Mutating a minibinder against a Gordonia anti-sigma factor

The target is an anti-sigma factor from an unclassified Gordonia, or possibly one domain of it: MDVPRDVSLEVTAPAEPGRLPLLRSTLSVMLDGAGLGADTVTDLTVMADAIGELVVSCSPRGATVTYAVTTRELSTDVTIVGQLADQLSLPTDGLAWRLVEATTDEASVTTGDDGRVQVACRARHMPPQAAAAPGNP

The starting binder has 88 residues: SPPPPVELEIRMKFEDIGIEIILRAVLPSEFSEDFDALLKMFRRILALFENSKGKVEFVEVRINGAVYRVESPEELEEVIEEAIEKLQ

Predicted structure:
């Protein structure tokens, strides 16, 4: 029986600009460690950082933001979840959304009545490379 | 027949910076290079947080539902290796 190797990571932090570099670096390390090609790692990291910055800028005091990533053989899902301050909506007419469109194959934004926002993206890619292959005899 | 896969979850919380990380994987039950790659990824993530001066509040490992709470990230590799060895 073949069991697909799926690796997922969730990182949750205060929705503050000072946490964005660490969130970005954690995502980049995870994607690289999963064996995705360097261009895919860069594209998804830059896209997620832009969306995370946008979400944080719209967040009320005390909120958190979560980056959730699942890597699969031929696709990776990146989801960013946060909380919008009263009566804000996530703008989709700026640079962050253009990065989503340029780097992913499927994307959606969901906003709940309580202000919860979720940006869910999927990017298709080649199977992870030999960098994920064993160095251990 | 092949042994069942191993479900691994590593949860870490960093008190001073308010960050929580959950890493999950499904690995072959036989020891594999996938396990080594996962540990390398985990070490790299830990290094990021050491550089940010985050203080670890706890590290919790779940292996097929069994829970192990460790006092430091340094103990983590040994706990995982021992637990996986017992499953085999």
């Amino acid at each position: 029986m073949d069991v697909p190797r799926d690796v997922s990571l969730e990182v949750t932090a205060p929705a503050e600009p000072g946490r964005l570099p660490l969130l970005r670096s954690t995502l980049s390390v995870m994607l690289d460690g999963a064996g995705l090609g360097a261009d895919t790692v860069t594209d998804l990291t830059v896209m997620a950082d832009a969306i995370g910055e946008l979400v944080v800028s719209c967040s009320p005091r005390g909120a958190t933001v979560t980056y959730a990533v699942t890597t699969r053989e031929l696709s990776t899902d990146v989801t960013i979840v946060g909380q919008l301050a009263d009566q804000l909506s996530l703008p989709t007419d700026g640079l962050a959304w253009r990065l989503v469109e340029a780097t992913t194959d499927e994307a959606s934004v969901t906003t709940g009545d309580d202000g919860r926002v979720q940006v869910a993206c999927r990017a298709r890619h080649m199977p992870p490379q030999a960098a994920a292959a064993p160095g251990n005899p | 027949s092949p042994p069942p896969p191993v479900e691994l979850e590593i949860r870490m919380k960093f008190e001073d910076i308010g960050i929580e990380i959950i890493l999950r994987a499904v690995l072959p039950s036989e020891f594999s290079e996938d396990f080594d790659a996962l540990l390398k990824m985990f070490r790299r993530i830990l290094a990021l947080f050491e550089n940010s001066k985050g203080k670890v509040e706890f590290v919790e490992v779940r292996i097929n539902g069994a829970v192990y709470r460790v006092e430091s990230p340094e103990e983590l590799e040994e706990v995982i290796e021992e637990a996986i060895e017992k499953l085999q």

The binder's second strand pairs with a target strand through backbone hydrogen bonds to Ser8, Glu10 and Thr12. Its first helix lies against a target helix bearing Leu22, Ser25, Thr26, Val29, Met30 and Asp32. All structures and binding effects here are computed predictions, and none has been measured.

Every mutation is in the binder. Each mutant is compared with its parent, the best design so far, and mutations carry forward only when a mutant becomes the parent.

What happens on changing isoleucine 22 to valine, in the pairing strand? Result: predicted affinity is about the same. Both residues hydrogen bond to target Glu10 through the backbone, which the shorter side chain leaves intact.

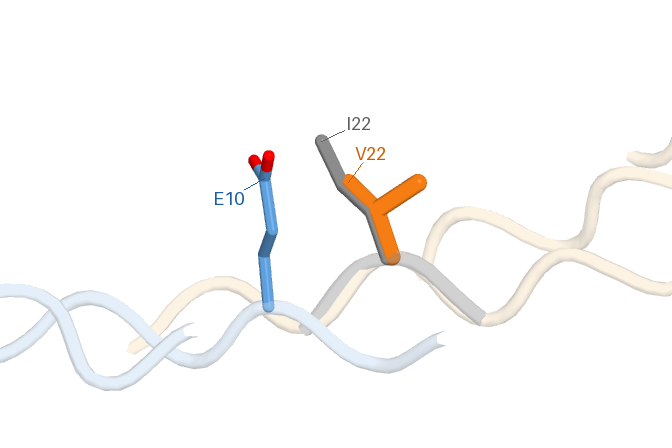
Isoleucine 22 (gray) to valine (orange), with target Glu10 in blue. Only one of the repeated predictions is pictured each time, with dashes for its possible hydrogen bonds; only those that persist from model to model count as bonds in the text.

How about alanine 37 to arginine, in the first helix? Result: the mutant is predicted to bind about as well. Arginine gains contacts, including target Gly33 and Ala34, but approaches the like charge of target Arg5, which may offset them.

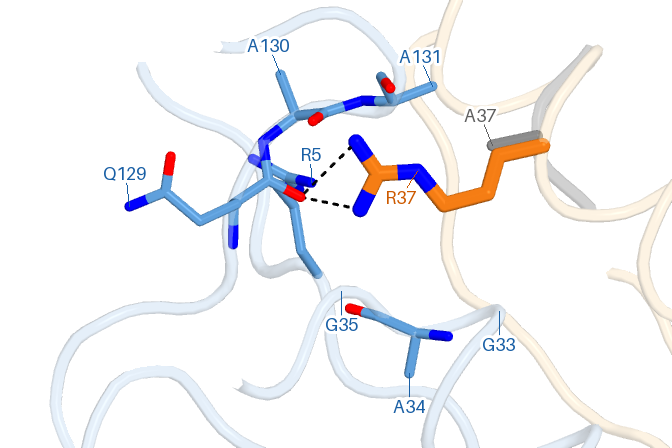
Alanine 37 to arginine, near target Arg5, Gly33 and Ala34.

What does valine 26 to proline do in the pairing strand? Result: it is predicted to bind better, and this mutant becomes the parent. Proline has no amide hydrogen, and the backbone hydrogen bond to target Asp6 gives way to packing. The contacts do not explain the gain, though the ring may hold the backbone in a suitable shape.

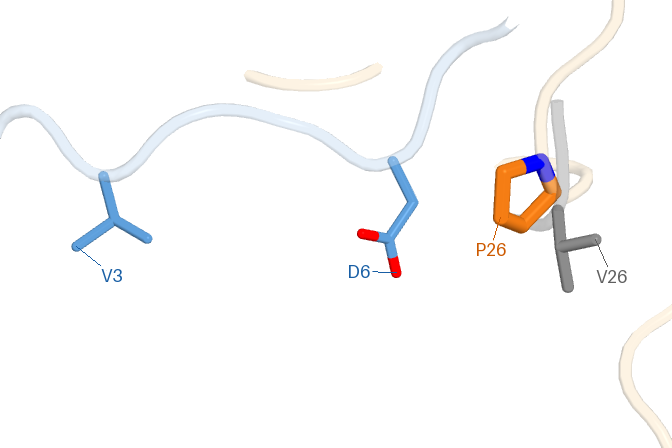
Valine 26 to proline, with target Val3 and Asp6.

What follows from methionine 41 to isoleucine, in the helix? Result: little change in affinity is expected. The shorter, branched side chain keeps target Gly33 but loses Val7 and Met30. Binder Ala25 picks up target Val7, perhaps compensating.

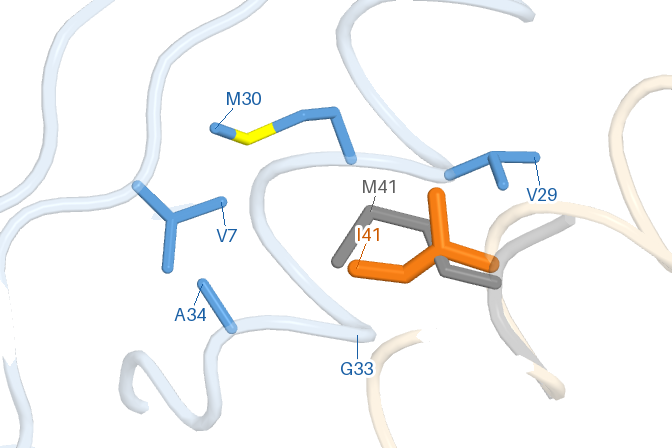
Methionine 41 to isoleucine, with target Val7, Met30 and Gly33.

What if we combine isoleucine 17 to valine in a loop, glycine 18 to serine in the strand, and leucine 48 to valine in the helix? Result: predicted affinity holds steady. Val17 adds packing against target Arg19 and Leu22, and Ser18 against target Pro14, while Val48 loses target Val29. Gains and losses may cancel.

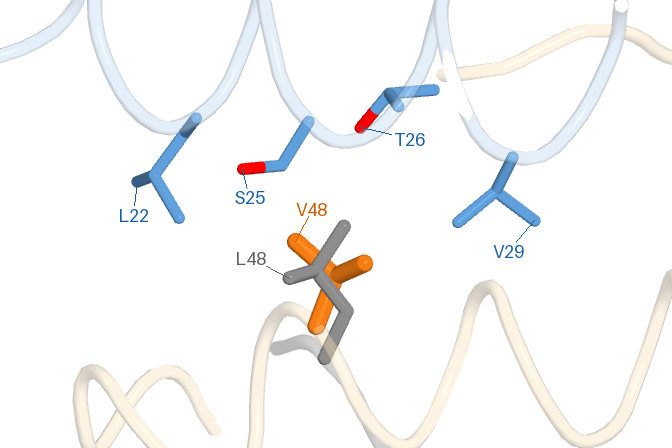
Leucine 48 to valine, with the old binder overlaid on the new pose, near target Ser25 and Val29.

How does serine 52 to glutamate fare, farther along the helix? Result: it is predicted to bind much like the parent. Either side chain rests against target Leu22, and the new charge finds no partner.

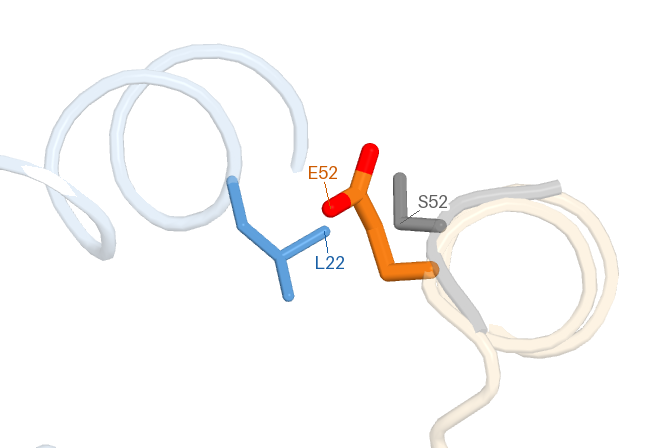
Serine 52 to glutamate, beside target Leu22.

And arginine 44 to lysine, in the same helix? Result: the complex is predicted to be about as stable. Lysine keeps contact with target Val29 but loses the salt bridge to Asp32, suggesting that this parent can spare it.

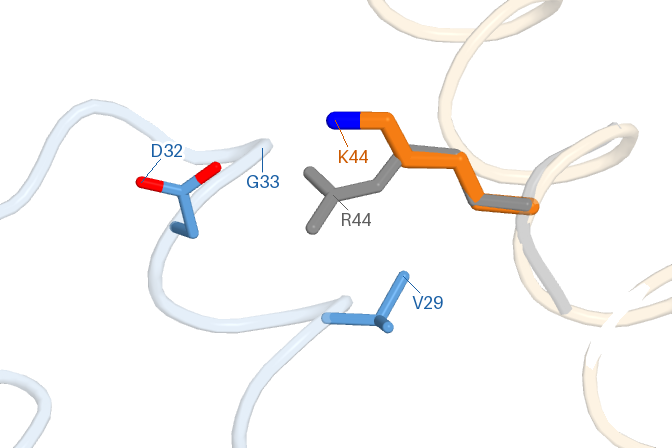
Arginine 44 to lysine, with target Val29 and Asp32.

What comes of three helix mutations, aspartate 34 to proline, lysine 40 to asparagine and methionine 41 to isoleucine? Result: expected affinity hardly moves. Position 34 trades its salt bridge with target Arg5 for packing against Asp2, position 40 has no lasting contact either way, and Ile41 again loses target Val7 and Met30.

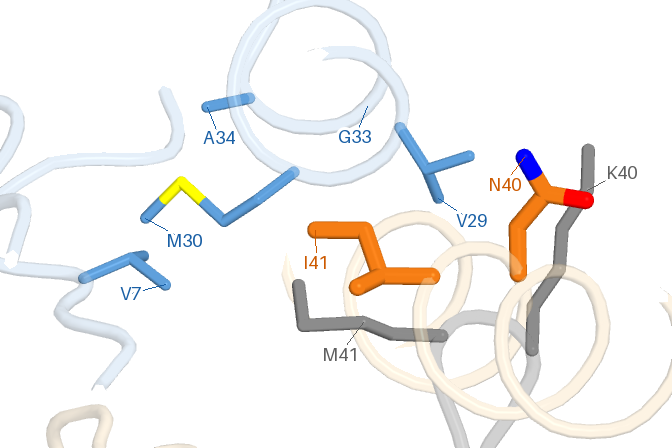
Methionine 41 to isoleucine and lysine 40 to asparagine, with target Val7, Met30 and Gly33.

What about isoleucine 19 to valine, in the strand? Result: predicted binding stays level. Valine still reaches target Ala13 but no longer Arg19 or Leu22, so that extra reach appears dispensable here.

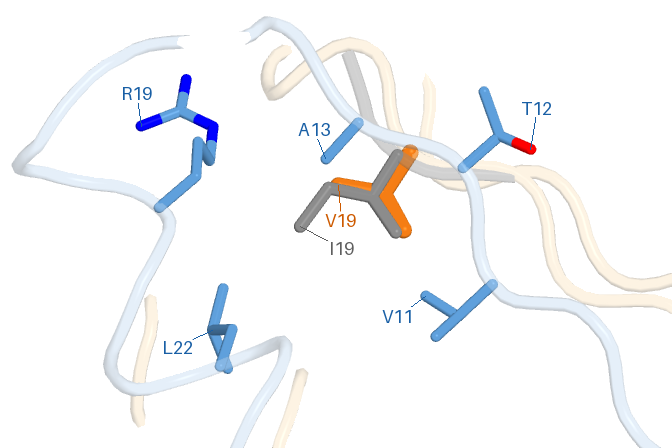
Isoleucine 19 to valine, with target Ala13, Arg19 and Leu22.

How do isoleucine 22 to methionine, proline 26 to glutamate and leucine 48 to methionine act together? Result: they are predicted to destabilize the complex. Glu26 restores the backbone bond to target Asp6 but brings two negative charges close. Met22 keeps its backbone bond, and Met48 exchanges target Val29 for Thr26. Repulsion and the missing proline are plausible causes, but neither is isolated.

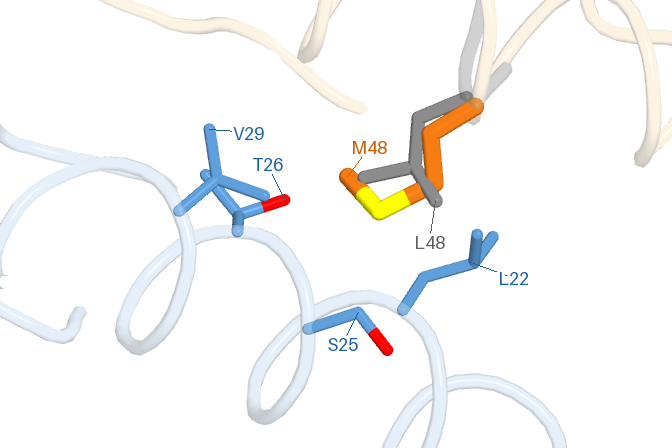
Leucine 48 to methionine, with target Ser25, Thr26 and Val29.

What would you expect from alanine 37 to tryptophan? Result: predicted affinity is essentially unchanged. The large ring adds target Val7 to the existing contact with Arg5, a reminder that more contact need not improve a design.

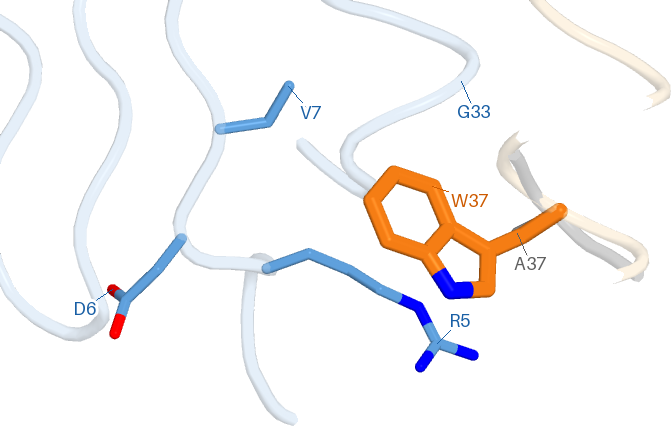
Alanine 37 to tryptophan, with target Arg5 and Val7.

What happens with isoleucine 17 to valine plus two helix mutations, methionine 41 to phenylalanine and phenylalanine 49 to tyrosine? Result: predicted affinity increases, and all three enter the parent. Val17 adds packing against target Arg19 and Leu22. Phe41 leaves target Val7 and Gly33 to sit among Leu9, Val29 and Met30, a hydrophobic patch suited to an aromatic ring. Tyr49 stays on target Leu22 and, now carrying a hydroxyl, hydrogen bonds to Thr26. Any of the three could contribute.

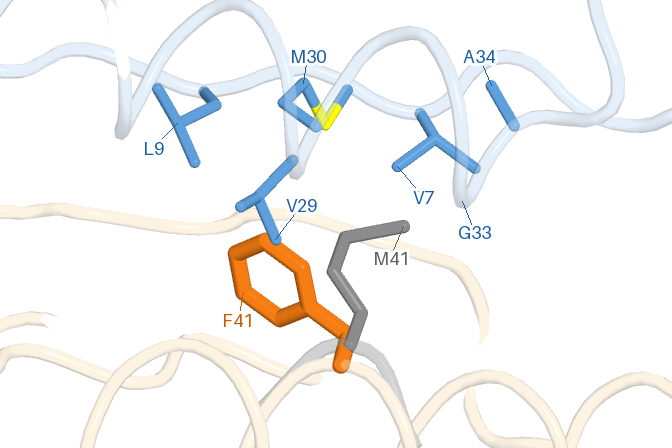
Methionine 41 to phenylalanine, with target Leu9, Val29 and Met30.

How does this parent respond to isoleucine 21 to leucine, in the strand? Result: similar affinity is expected. Both isomers touch target Leu9, Val11 and Thr26, so either hydrophobic shape seems to fit.

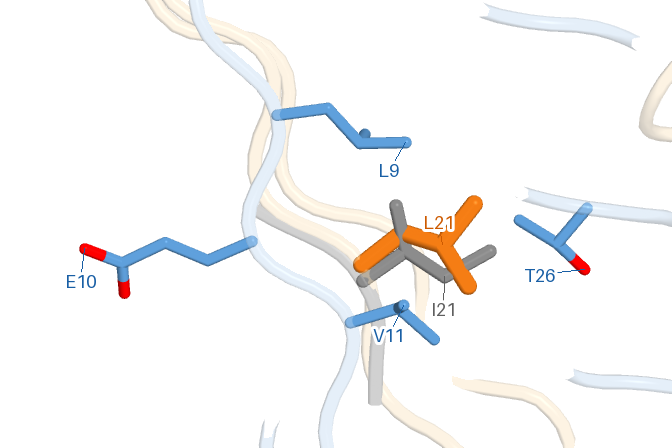
Isoleucine 21 to leucine, with target Leu9, Val11 and Thr26.

What of leucine 23 to alanine and proline 26 to aspartate in the strand, with isoleucine 45 to lysine in the helix? Result: this mutant is predicted to bind far worse. In the parent these residues touch target Leu9, Arg5 and Val29, respectively. The mutant cannot be placed reliably on the target, so its contacts are unknown. Shrinking one hydrophobic side chain and charging another may undermine the interface's center.

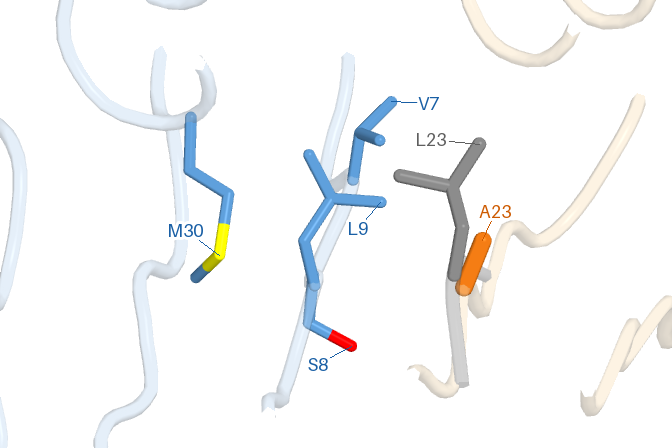
Leucine 23 to alanine, with target Val7, Leu9 and Met30.

Where do glutamate 20 to aspartate in the strand, with glutamate 33 to aspartate and tyrosine 49 to arginine in the helix, take us? Result: predicted affinity decreases sharply. Asp20 keeps the backbone bond to target Thr12, and Asp33 only grazes the target's tail. Arg49 loses both target Leu22 and Thr26, a likely contributor, though it is not tested alone.

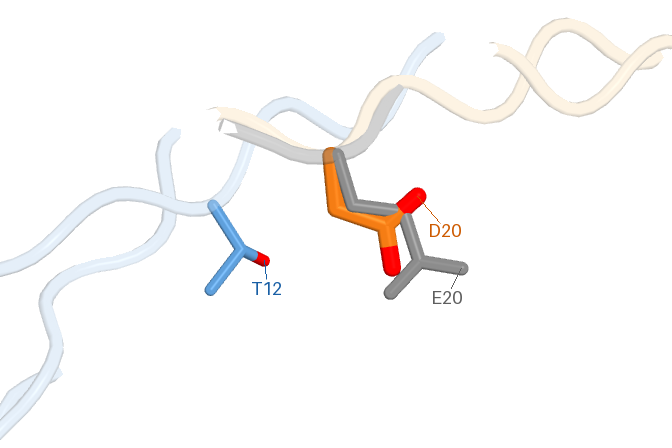
Glutamate 20 to aspartate, with target Thr12.

What is the effect of alanine 37 to arginine, leucine 48 to valine and, in a loop, glycine 54 to leucine? Result: together they are expected to reduce affinity. Arg37 and Leu54 merely brush the target. Val48 exchanges target Leu22 for Val29, and binder Val17 also loses that leucine, so poorer coverage of it may matter.

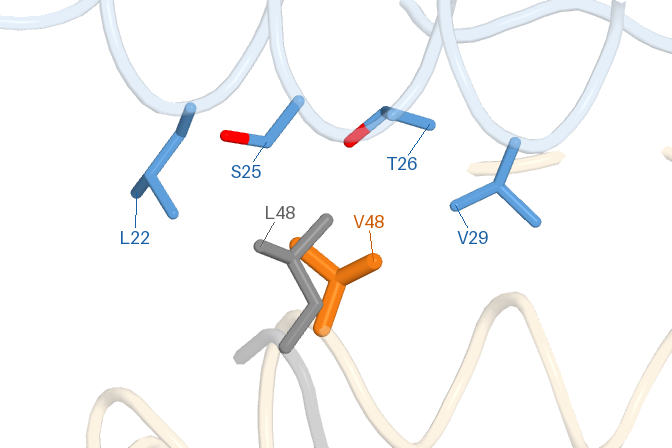
Leucine 48 to valine, with target Leu22, Ser25 and Val29.

What does leucine 48 to valine do alone? Result: the mutant is predicted to bind worse. Valine again keeps target Ser25 and trades Leu22 for Val29, while binder Ile21, Ala25 and Phe41 each lose a contact. Leucine's reach may support this parent's packing. The earlier neutral mutant containing Val48 had companion mutations, and a parent whose Leu48 did not reach target Leu22.

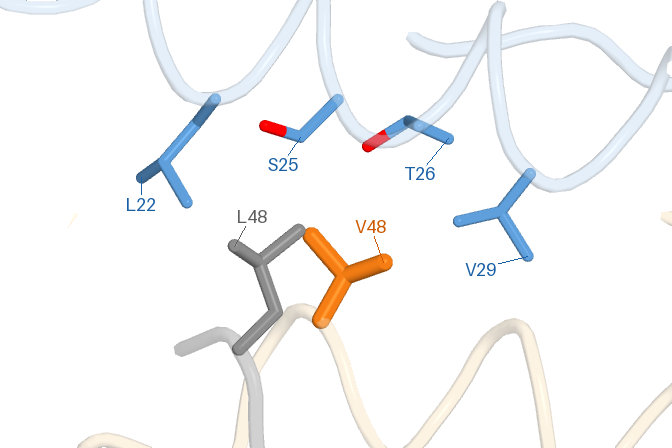
Leucine 48 to valine, near target Leu22, Ser25, Thr26 and Val29.

How about glutamate 20 to lysine? Result: it is predicted to destabilize the complex greatly. The backbone bond moves from target Thr12 to Glu10, the binder shifts, and its Val17 loses the hydrogen bond to target Arg19. Attraction between lysine and target Glu10 may pull the strands out of register.

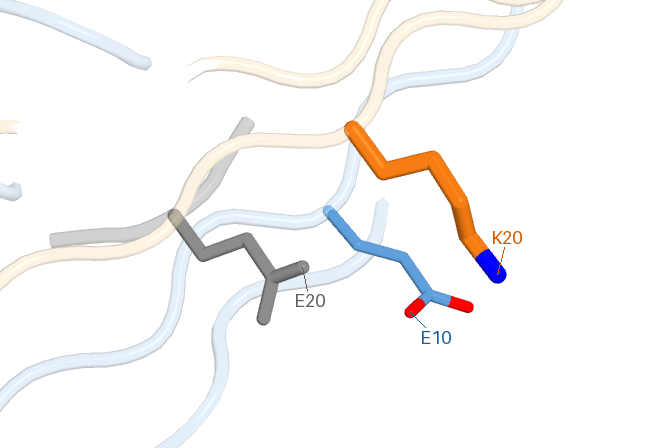
Glutamate 20 to lysine, with the old binder overlaid on the new pose, beside target Glu10.

What do valine 17 to isoleucine, glutamate 33 to isoleucine and arginine 44 to lysine do together? Result: they are expected to reduce affinity substantially. Ile17 keeps its hydrogen bond but loses packing against target Arg19 and Leu22. Position 33 still lacks a lasting contact, and Lys44 retains target Val29 and the Asp32 salt bridge. Elsewhere, binder Asp34 loses its bridge to target Arg5. These modest changes do not fully explain so large a drop.

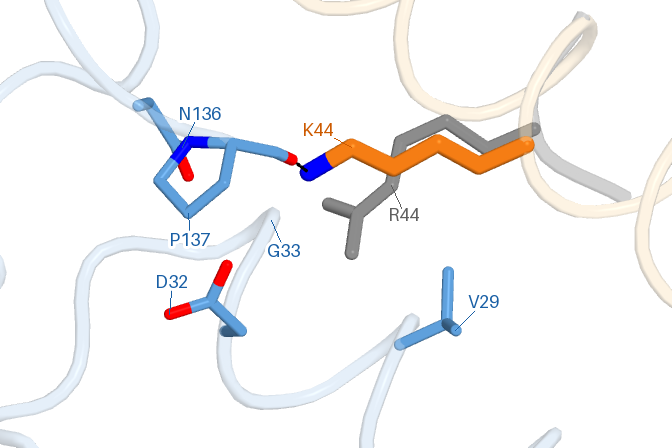
Arginine 44 to lysine, with target Val29, Asp32 and Gly33.

The best design overall carries isoleucine 17 to valine, valine 26 to proline, methionine 41 to phenylalanine and phenylalanine 49 to tyrosine. It is predicted to bind better than the start, with a confidently modelled interface.

Its sequence is: SPPPPVELEIRMKFEDVGIEIILRAPLPSEFSEDFDALLKFFRRILALYENSKGKVEFVEVRINGAVYRVESPEELEEVIEEAIEKLQ

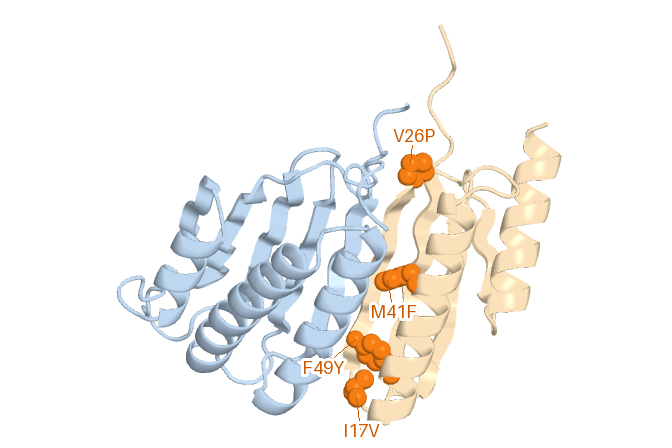
The final complex, with the target pale blue, the binder pale orange and the changed side chains as orange spheres.

So what does this target want? The predictions favor a binder strand whose positions 20, 22 and 24 pair with target Thr12, Glu10 and Ser8, with hydrophobic side chains at binder positions 19, 21 and 23 and proline at 26. They favor, as a set, binder Val17 against target Arg19 and Leu22, Phe41 in the patch of target Leu9, Val29 and Met30, and Tyr49 bonding to target Thr26. Alongside these, they prefer leucine to valine at binder position 48.

Binder positions 22, 37 and 52 tolerate the single mutations tried. The predictions argue against lysine at 20 and, less certainly because the mutations come in groups, against alanine at 23, an acidic residue at 26, or a positive charge at 45 or 49, where the target offers a largely hydrophobic surface.